# Fitting a nanobody to a mixed surface on MJ0905

Where oily side chains lie among charged ones, a binder faces a chemical dilemma. Covering the oily groups is favorable, but it can strip water from nearby charges, which then need new partners. The site considered here, on the uncharacterized protein MJ0905 from Methanocaldococcus jannaschii, poses this problem.

Target sequence: MSLAFIDPMIIRSLNKSKLRKKILYLLYKMYPHGIYLSEISRRVRSDPSNVLGCLKGMNGRYNGHFSLIELGLVECVERGGVKIYKLTDYGKKIVEVLKDQDSDFIESLRW

Starting nanobody: QVQLQESGGGLVQAGGSLRLSCTTSGRTFDPNILSWFRQAPGEEREFVGAIGASSGRTDYADSVKGRFTISRDNAKNTFYLQMNSLKTEDTAVYYCAALVILKGSGGTAKIYWGQGTQVTVSS

Predicted complex (target, then binder):
Amino acid sequence: MSLAFIDPMIIRSLNKSKLRKKILYLLYKMYPHGIYLSEISRRVRSDPSNVLGCLKGMNGRYNGHFSLIELGLVECVERGGVKIYKLTDYGKKIVEVLKDQDSDFIESLRW
Amino acid sequence: QVQLQESGGGLVQAGGSLRLSCTTSGRTFDPNILSWFRQAPGEEREFVGAIGASSGRTDYADSVKGRFTISRDNAKNTFYLQMNSLKTEDTAVYYCAALVILKGSGGTAKIYWGQGTQVTVSS
Repeated sequence: MSLAFIDPMIIRSLNKSKLRKKILYLLYKMYPHGIYLSEISRRVRSDPSNVLGCLKGMNGRYNGHFSLIELGLVECVERGGVKIYKLTDYGKKIVEVLKDQDSDFIESLRW
Repeated sequence: QVQLQESGGGLVQAGGSLRLSCTTSGRTFDPNILSWFRQAPGEEREFVGAIGASSGRTDYADSVKGRFTISRDNAKNTFYLQMNSLKTEDTAVYYCAALVILKGSGGTAKIYWGQGTQVTVSS
């Protein structure tokens, strides 16, 4: 699959946020395992509320940028009352294309 | 099996308005995102806009912002593209699409496409 076949909604969402790209790549490295919100927050050095906004979206007003879960790239799995976020098989395929073919994606990971 | 069907296309004068409908059929249909695309002759398919099925979140291409509005009628399994202030460059075949995340196999995504409806904007 080439970059040209990625759904434009994914590209539009990722281009608005380096944080979304960092979260995706972290989950890609952990695939097929998931990680907790607090651990994602710690590793990407961003507040849990910002990370949650990227993963699920914000309550109230909508800004026209779909969350990683809405795009089908990330899923939330619950184990024993605790929420774990992991990359989907679709998300894995998308990140593999992005890391190989999208220079903006790669540049965002360095910061 | 899910099928999408567009309707409401036609000929309209520049400055006019038109509303497209996309109706779904099938047993169970629970999309993540519902979207509209368009394709003019000799051009690639272009994103027009989308709505999040649960969130109501919308996104629009810059070329249509402020003129086009996407909405959904949950009771009828139908979503709409309201097109106002139409320009000749809006002439295209318009397609609706639905992104569905299938449970199992770690969240496989599938995109369902409609057959398209022609919109022609004359000067």

All structures are predicted, and every outcome comes from comparing computed interfaces, with nothing measured. Numbering runs sequentially along each chain, without an antibody scheme. Substitutions are always in the binder, and each mutant is built on and compared with the working design, the best so far.

## The CDR2 and CDR3 flanks

Binder Ile101 rests on target Gly72 and Ala109 on target Tyr90, while Gly107 grazes both. Is the mutant with p.Ile101Arg, p.Gly107Ser and p.Ala109Met predicted to bind worse?

No, about equally, so the starting nanobody remains the working design. Ser107 hydrogen-bonds to target Glu75 and the Tyr90 backbone, Met109 covers target Gly72 and Tyr90, and Arg101 hardly engages. A lost backbone bond to target Asp89 may offset the gains.

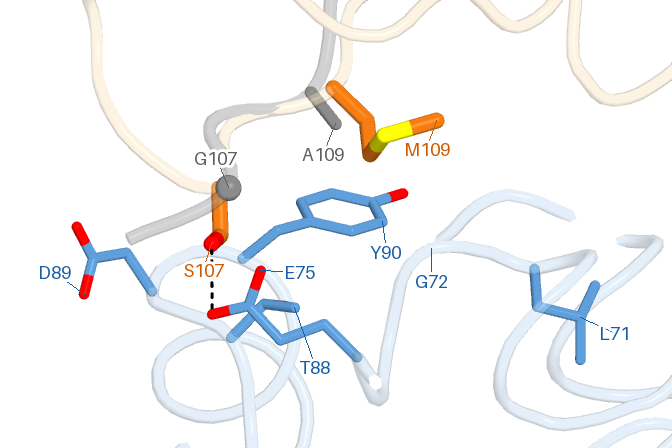
Binder p.Gly107Ser and p.Ala109Met near target Gly72, Glu75 and Tyr90, with old side chains gray, new ones orange and target residues blue. Each close-up shows one of several predicted models, with close polar atoms joined by dashes; a bond that most other predictions lack is treated as absent in the text.

Binder Gly56 has no steady partner, Thr58 pairs backbones with target Gly64, and Ile101 meets target Gly72. Do p.Gly56Phe, p.Thr58His and p.Ile101His enhance predicted affinity?

No, it is comparable, and none is kept. Phe56 and His58 lie against target Tyr62, and His101 bonds to the backbone of target Glu70 and Gly72. Binder Ser55 loses its bond to target Glu70, perhaps cancelling the benefit.

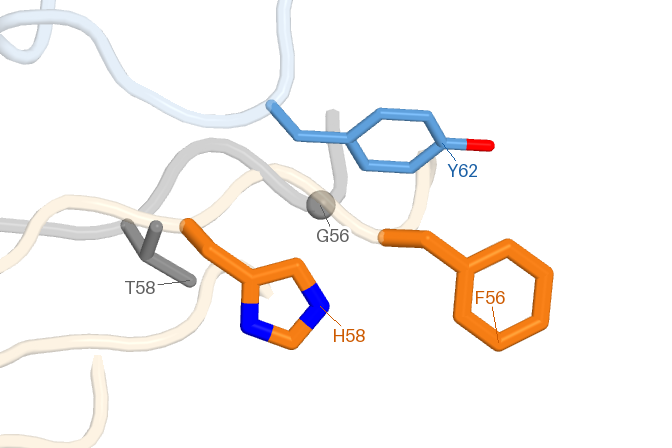
Binder p.Thr58His and p.Gly56Phe with target Tyr62.

Binder Ser55 hydrogen-bonds to target Glu70, Thr58 pairs with target Gly64, and Ser105 brushes target Asp89. How do p.Ser55Ile, p.Thr58Asn and p.Ser105Tyr change modelled binding?

They erode it and are dropped. Asn58 and Tyr105 behave much like their predecessors, but Ile55 has no hydroxyl to offer the target's carboxylate, a plausible cause.

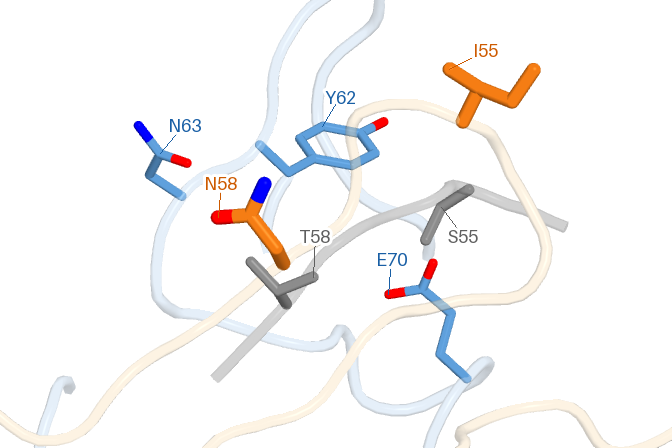
Binder p.Thr58Asn and p.Ser55Ile with target Tyr62, Asn63 and Glu70.

The pair p.Ser55Gly and p.Ala109Pro replaces the same serine and the alanine on target Tyr90. Is this mutant expected to bind worse?

Yes, and it is set aside. Pro109 still meets the tyrosine, but Gly55 leaves target Glu70, and contacts with target Pro8 and Asp89 lapse. The serine hydroxyl again looks useful, though neither mutant isolates it.

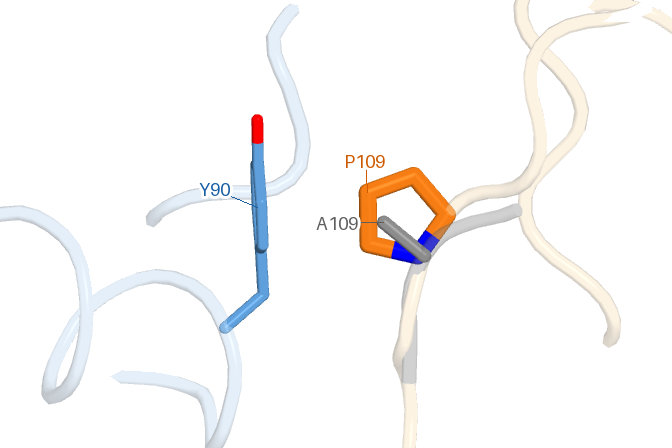
Binder p.Ala109Pro with target Tyr90.

## The loops around the hydrophobic patch

Binder Ile33, in CDR1, nestles among target Met9, Phe66, Glu70 and Leu71. Ser35 skims that methionine, and Gly106 pairs backbones with target Asp89. Do p.Ile33Val, p.Ser35Leu and p.Gly106Tyr raise computed affinity?

No, it falls sharply, and the working design stands. No reliable bound arrangement emerges, so contacts cannot explain the loss.

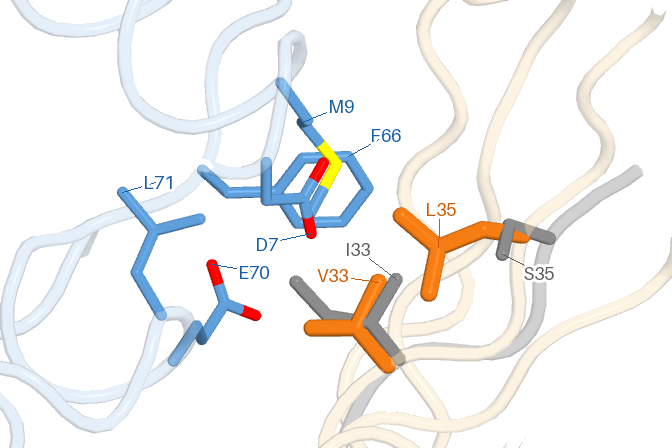
Binder p.Ile33Val and p.Ser35Leu with target Met9, Phe66 and Leu71.

With p.Ile33Asn, p.Ile101Tyr and p.Gly107Thr, that same isoleucine changes alongside two CDR3 residues beside target Gly72. What happens to predicted binding?

It weakens greatly, and the mutant is discarded. Its placement is uncertain, although a polar amide would plausibly suit the oily patch less well than isoleucine.

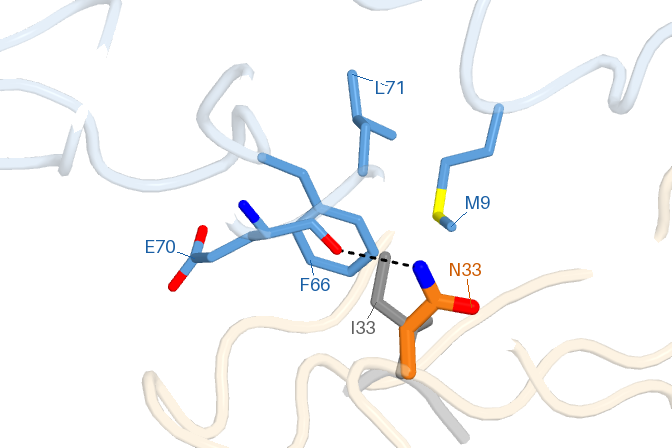
Binder p.Ile33Asn with target Met9, Phe66, Glu70 and Leu71.

Binder Ile101 leans on target Gly72, while Ser105 and Gly107 just reach target Asp89. Is binding predicted to suffer with p.Ile101Asn, p.Ser105Lys and p.Gly107His?

Yes, so none is retained. The modelled complex is too uncertain to show which substitution is responsible.

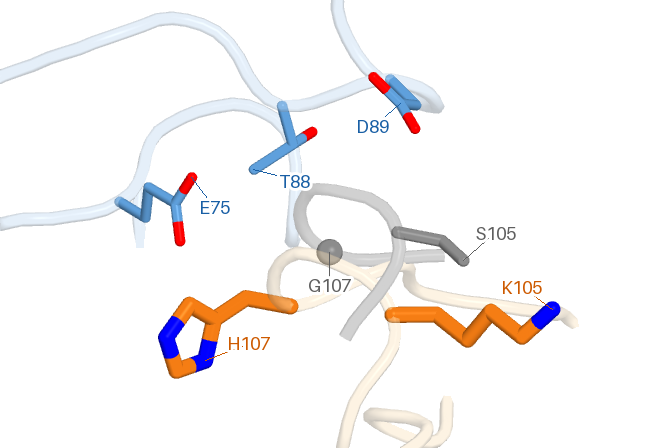
Binder p.Gly107His and p.Ser105Lys with target Glu75, Thr88 and Asp89.

Binder Gly52 lightly touches target Phe66, and Ile101 sits on target Gly72. Do p.Gly52Ala and p.Ile101Phe improve expected affinity?

No, it is diminished, and the pair is dropped. Both add bulk, but without a dependable structure, crowding is only a guess.

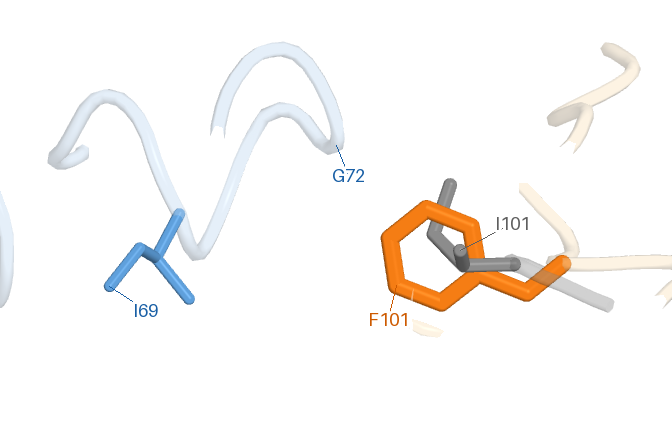
Binder p.Ile101Phe with target Ile69 and Gly72.

Binder Ile33 and Leu99 share target Leu71, and Gly107 grazes the surface around target Asp89. How do p.Ile33Val, p.Leu99Met and p.Gly107Gln affect computed binding?

They weaken it and are not kept. The geometry is again unresolved. Every mutant replacing Ile33 has lost ground, suggesting that its shape matters, though other substitutions always accompany the change.

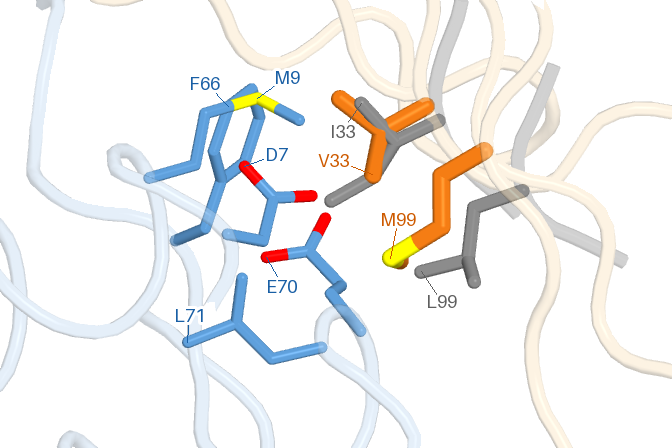
Binder p.Ile33Val and p.Leu99Met with target Met9, Phe66 and Leu71.

The substitutions p.Gly52Ala, p.Ile101Arg and p.Ala109Pro alter residues facing target Phe66, Gly72 and Tyr90, respectively. Is this mutant predicted to bind worse?

Yes, and the starting sequence stays. Proline could restrict CDR3, but there are no trustworthy contacts to support an explanation.

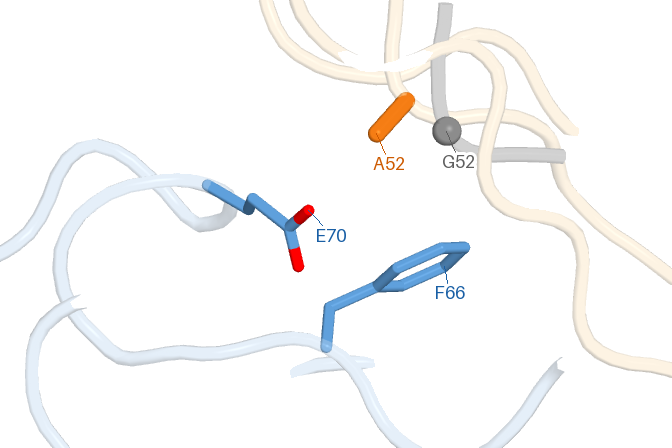
Binder p.Gly52Ala with target Phe66 and Glu70.

## CDR3 and the adjoining surface

Binder Leu99 lies against target Leu71, Ile101 against target Gly72, and Gly107 close to target Asp89. Do p.Leu99Arg, p.Ile101Phe and p.Gly107Ser enhance modelled affinity?

Yes, and this mutant becomes the working design. Arg99 forms a salt bridge with target Asp7 and rests on target Met9. Phe101 covers target Leu71 and Gly72, and Ser107 meets target Asp89. Arginine probably suits this boundary because its hydrocarbon stem can cross oily surface while its tip reaches an acid, but the credit belongs to the set.

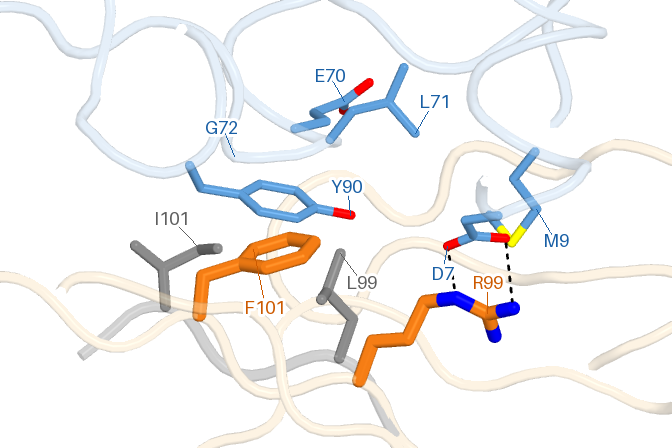
Binder p.Leu99Arg and p.Ile101Phe with target Asp7, Met9, Leu71 and Gly72.

Binder Phe101 now covers target Leu71 and Gly72, Gly104 is free, and Gly106 brushes target Asp89. What do p.Phe101Arg, p.Gly104Ser and p.Gly106Pro do to predicted binding?

They erode it and are dropped. Ser104 bonds to target Glu75 and Pro106 meets target Asp89, but Arg101 finds no stable partner, and binder Ala109 leaves target Tyr90. The lost packing seems to outweigh the additions.

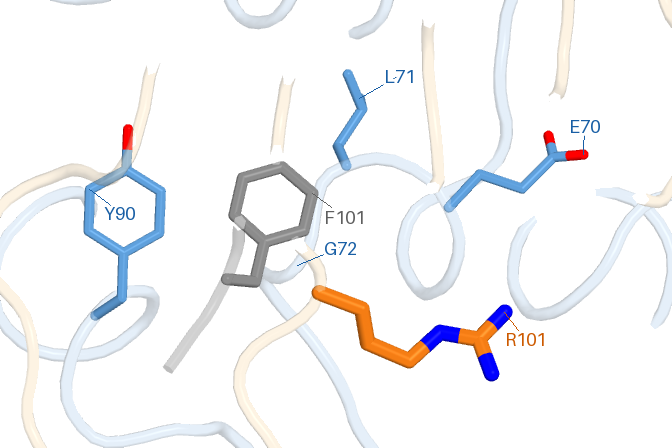
Binder p.Phe101Arg with target Leu71, Gly72 and Tyr90.

Binder Gly52 only just reaches target Phe66, and Ile111 is similarly remote from target Asp7. Is the mutant with p.Gly52Ala and p.Ile111Tyr expected to bind worse?

No, better, and both join the working design. The Ala52 methyl fits against target Phe66 and Glu70, while Tyr111 lies against target Asp7 and hydrogen-bonds to it. Binder Arg99 gains a bond to the backbone of target Leu71. Ala52 also appears in earlier losing mutants, so either its value depends on context or the tyrosine supplies the gain.

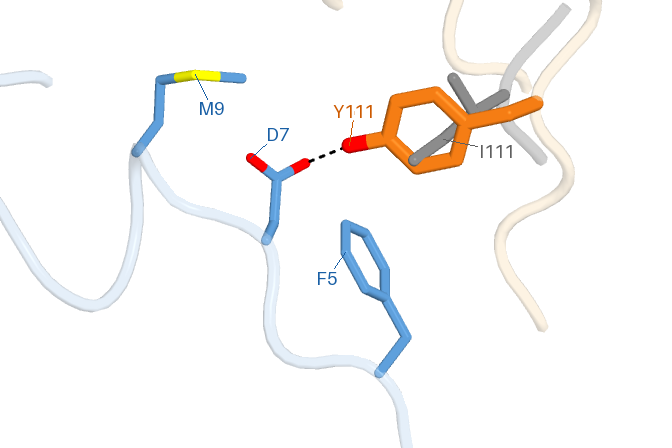
Binder p.Ile111Tyr with target Phe5, Asp7 and Met9.

## The rim of the interface

Binder Gly104 lacks a partner, Gly106 skims target Asp89, and Thr108 skims target Lys93. Do p.Gly104Glu, p.Gly106Arg and p.Thr108Val increase computed affinity?

Yes, slightly, and all are carried forward. The new side chains make little or no contact, but the backbone of binder Ser107 now bonds to target Lys93. Replacing flexible glycines may steady the loop.

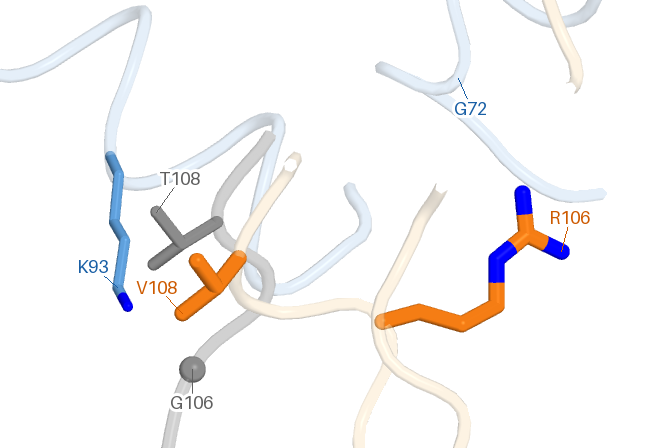
Binder p.Gly106Arg and p.Thr108Val with target Gly72 and Lys93, the old binder overlaid on the new pose.

Binder Ser54 grazes target Glu70, while Lys103 and Lys110 touch nothing consistently. How do p.Ser54Lys, p.Lys103Ser and p.Lys110Arg alter predicted binding?

They leave it about as is and are not adopted. None of the new residues engages the target, suggesting that a positive charge merely near an acid is not enough.

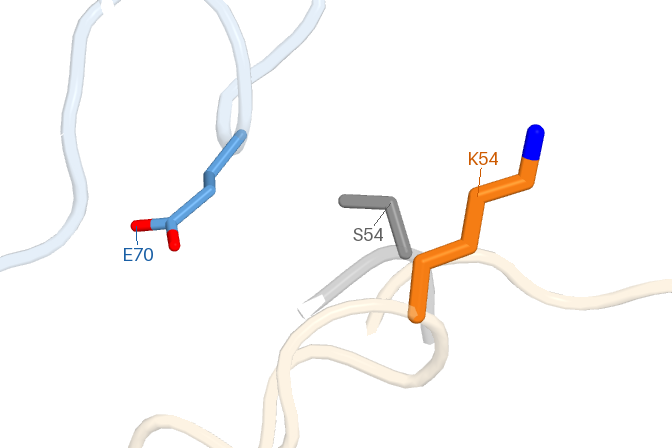
Binder p.Ser54Lys with target Glu70.

## The two sides of CDR3

Binder Asn32 brushes target Glu70 through Gly72, and Ser107 contacts target Asp89 and Lys93. Tyr111 now lies on target Phe5 and Asp7 and bonds to target Tyr90. Are p.Asn32Leu, p.Ser107Trp and p.Tyr111Ile predicted to worsen binding?

Yes, so the working design stands. Leu32 meets target Gly72 and Trp107 bonds to target Asp89, but Ile111 loses touch. Giving up the tyrosine's ring and hydroxyl is the likeliest cost.

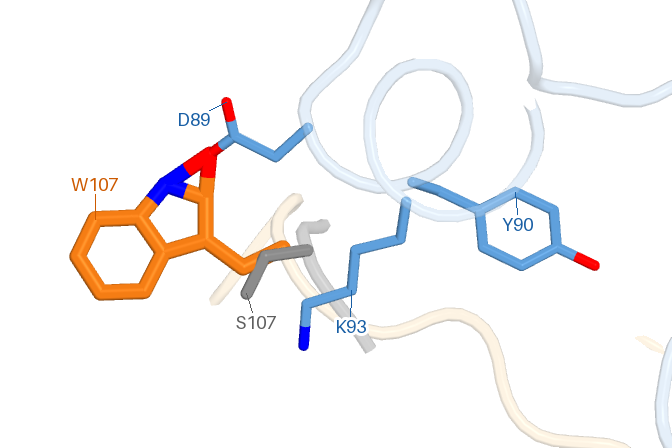
Binder p.Ser107Trp with target Asp89, Tyr90 and Lys93.

Binder Arg99 links target Asp7 with the Leu71 backbone, while Arg106 grazes target Tyr90 and Ala109 rests on it. Do p.Arg99Leu, p.Arg106Pro and p.Ala109Met enhance expected affinity?

No, it is greatly diminished, and they are discarded. Leu99 and Met109 both settle on target Tyr90, the salt bridge disappears, and CDR2 loses packing on target Phe66 and Glu70. Removing the charged anchor may let the whole binder shift.

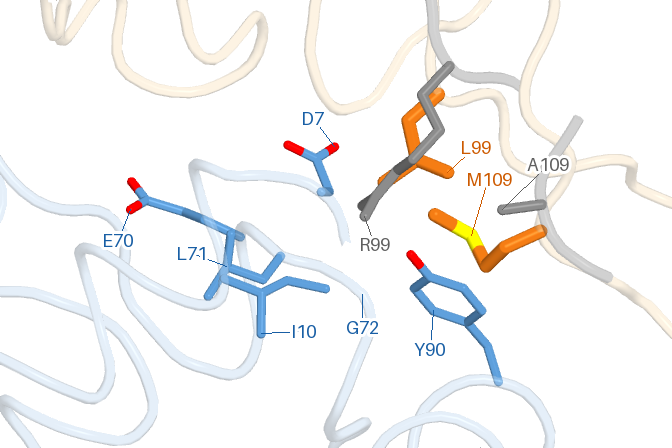
Binder p.Arg99Leu and p.Ala109Met with target Asp7, Leu71 and Tyr90.

Binder Pro31 has no steady contact, Arg99 pairs with target Asp7, and Arg106 skims the rim. How do p.Pro31Val, p.Arg99Leu and p.Arg106Pro change modelled binding?

They erode it severely and are dropped. Val31 stays free, Pro106 meets target Lys93, and Leu99 scarcely reaches target Asp7, while the binder framework leaves target Pro8. The missing salt bridge is again a likely cause, but both mutants lacking it here also carry Pro106, which could distort the loop.

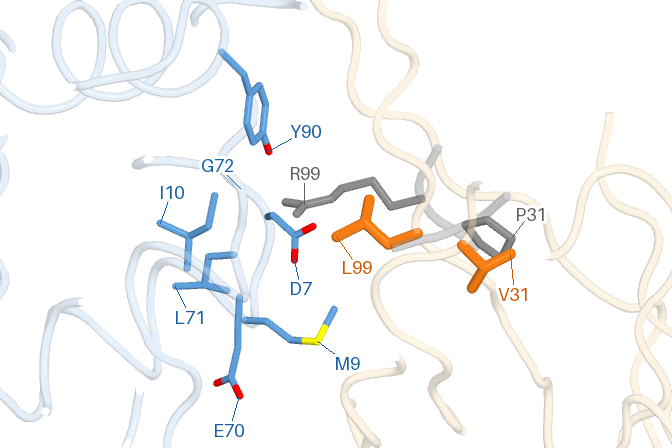
Binder p.Arg99Leu and p.Pro31Val with target Asp7, Met9 and Leu71.

## The whole interface

The best design carries p.Gly52Ala, p.Leu99Arg, p.Ile101Phe, p.Gly104Glu, p.Gly106Arg, p.Gly107Ser, p.Thr108Val and p.Ile111Tyr. It is predicted to bind far better than the start, with moderate confidence in its interface.

Final sequence: QVQLQESGGGLVQAGGSLRLSCTTSGRTFDPNILSWFRQAPGEEREFVGAIAASSGRTDYADSVKGRFTISRDNAKNTFYLQMNSLKTEDTAVYYCAARVFLKESRSVAKYYWGQGTQVTVSS

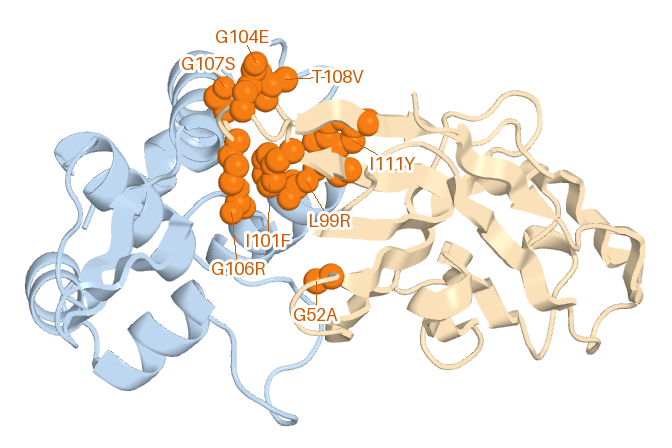
The final complex, with the target pale blue, the binder pale orange and side chains that differ from the start as orange spheres.

The predictions favor a hydrophobic center, with binder Ile33, Ala50 and Ala52 over the patch formed by target Met9 and Phe66, and framework Phe37 and Phe47 on target Pro8. Around it, they favor a partner for each flanking charge: binder Ser55 and Arg57 for target Glu70, binder Asp59 for target Arg12, and the long, positive Arg99 for target Asp7. In CDR3, they favor aromatic Phe101 and Tyr111 beside a compact Ala109, all gathered around target Tyr90.

Because the substitutions come in groups, the cautions are inferences. The predictions argue against shrinking Ile33 or making it polar, removing the Ser55 hydroxyl, returning Arg99 or Tyr111 to aliphatic residues, and placing proline at binder position 106. Extra charge at the rim is expected to add little unless it reaches a partner.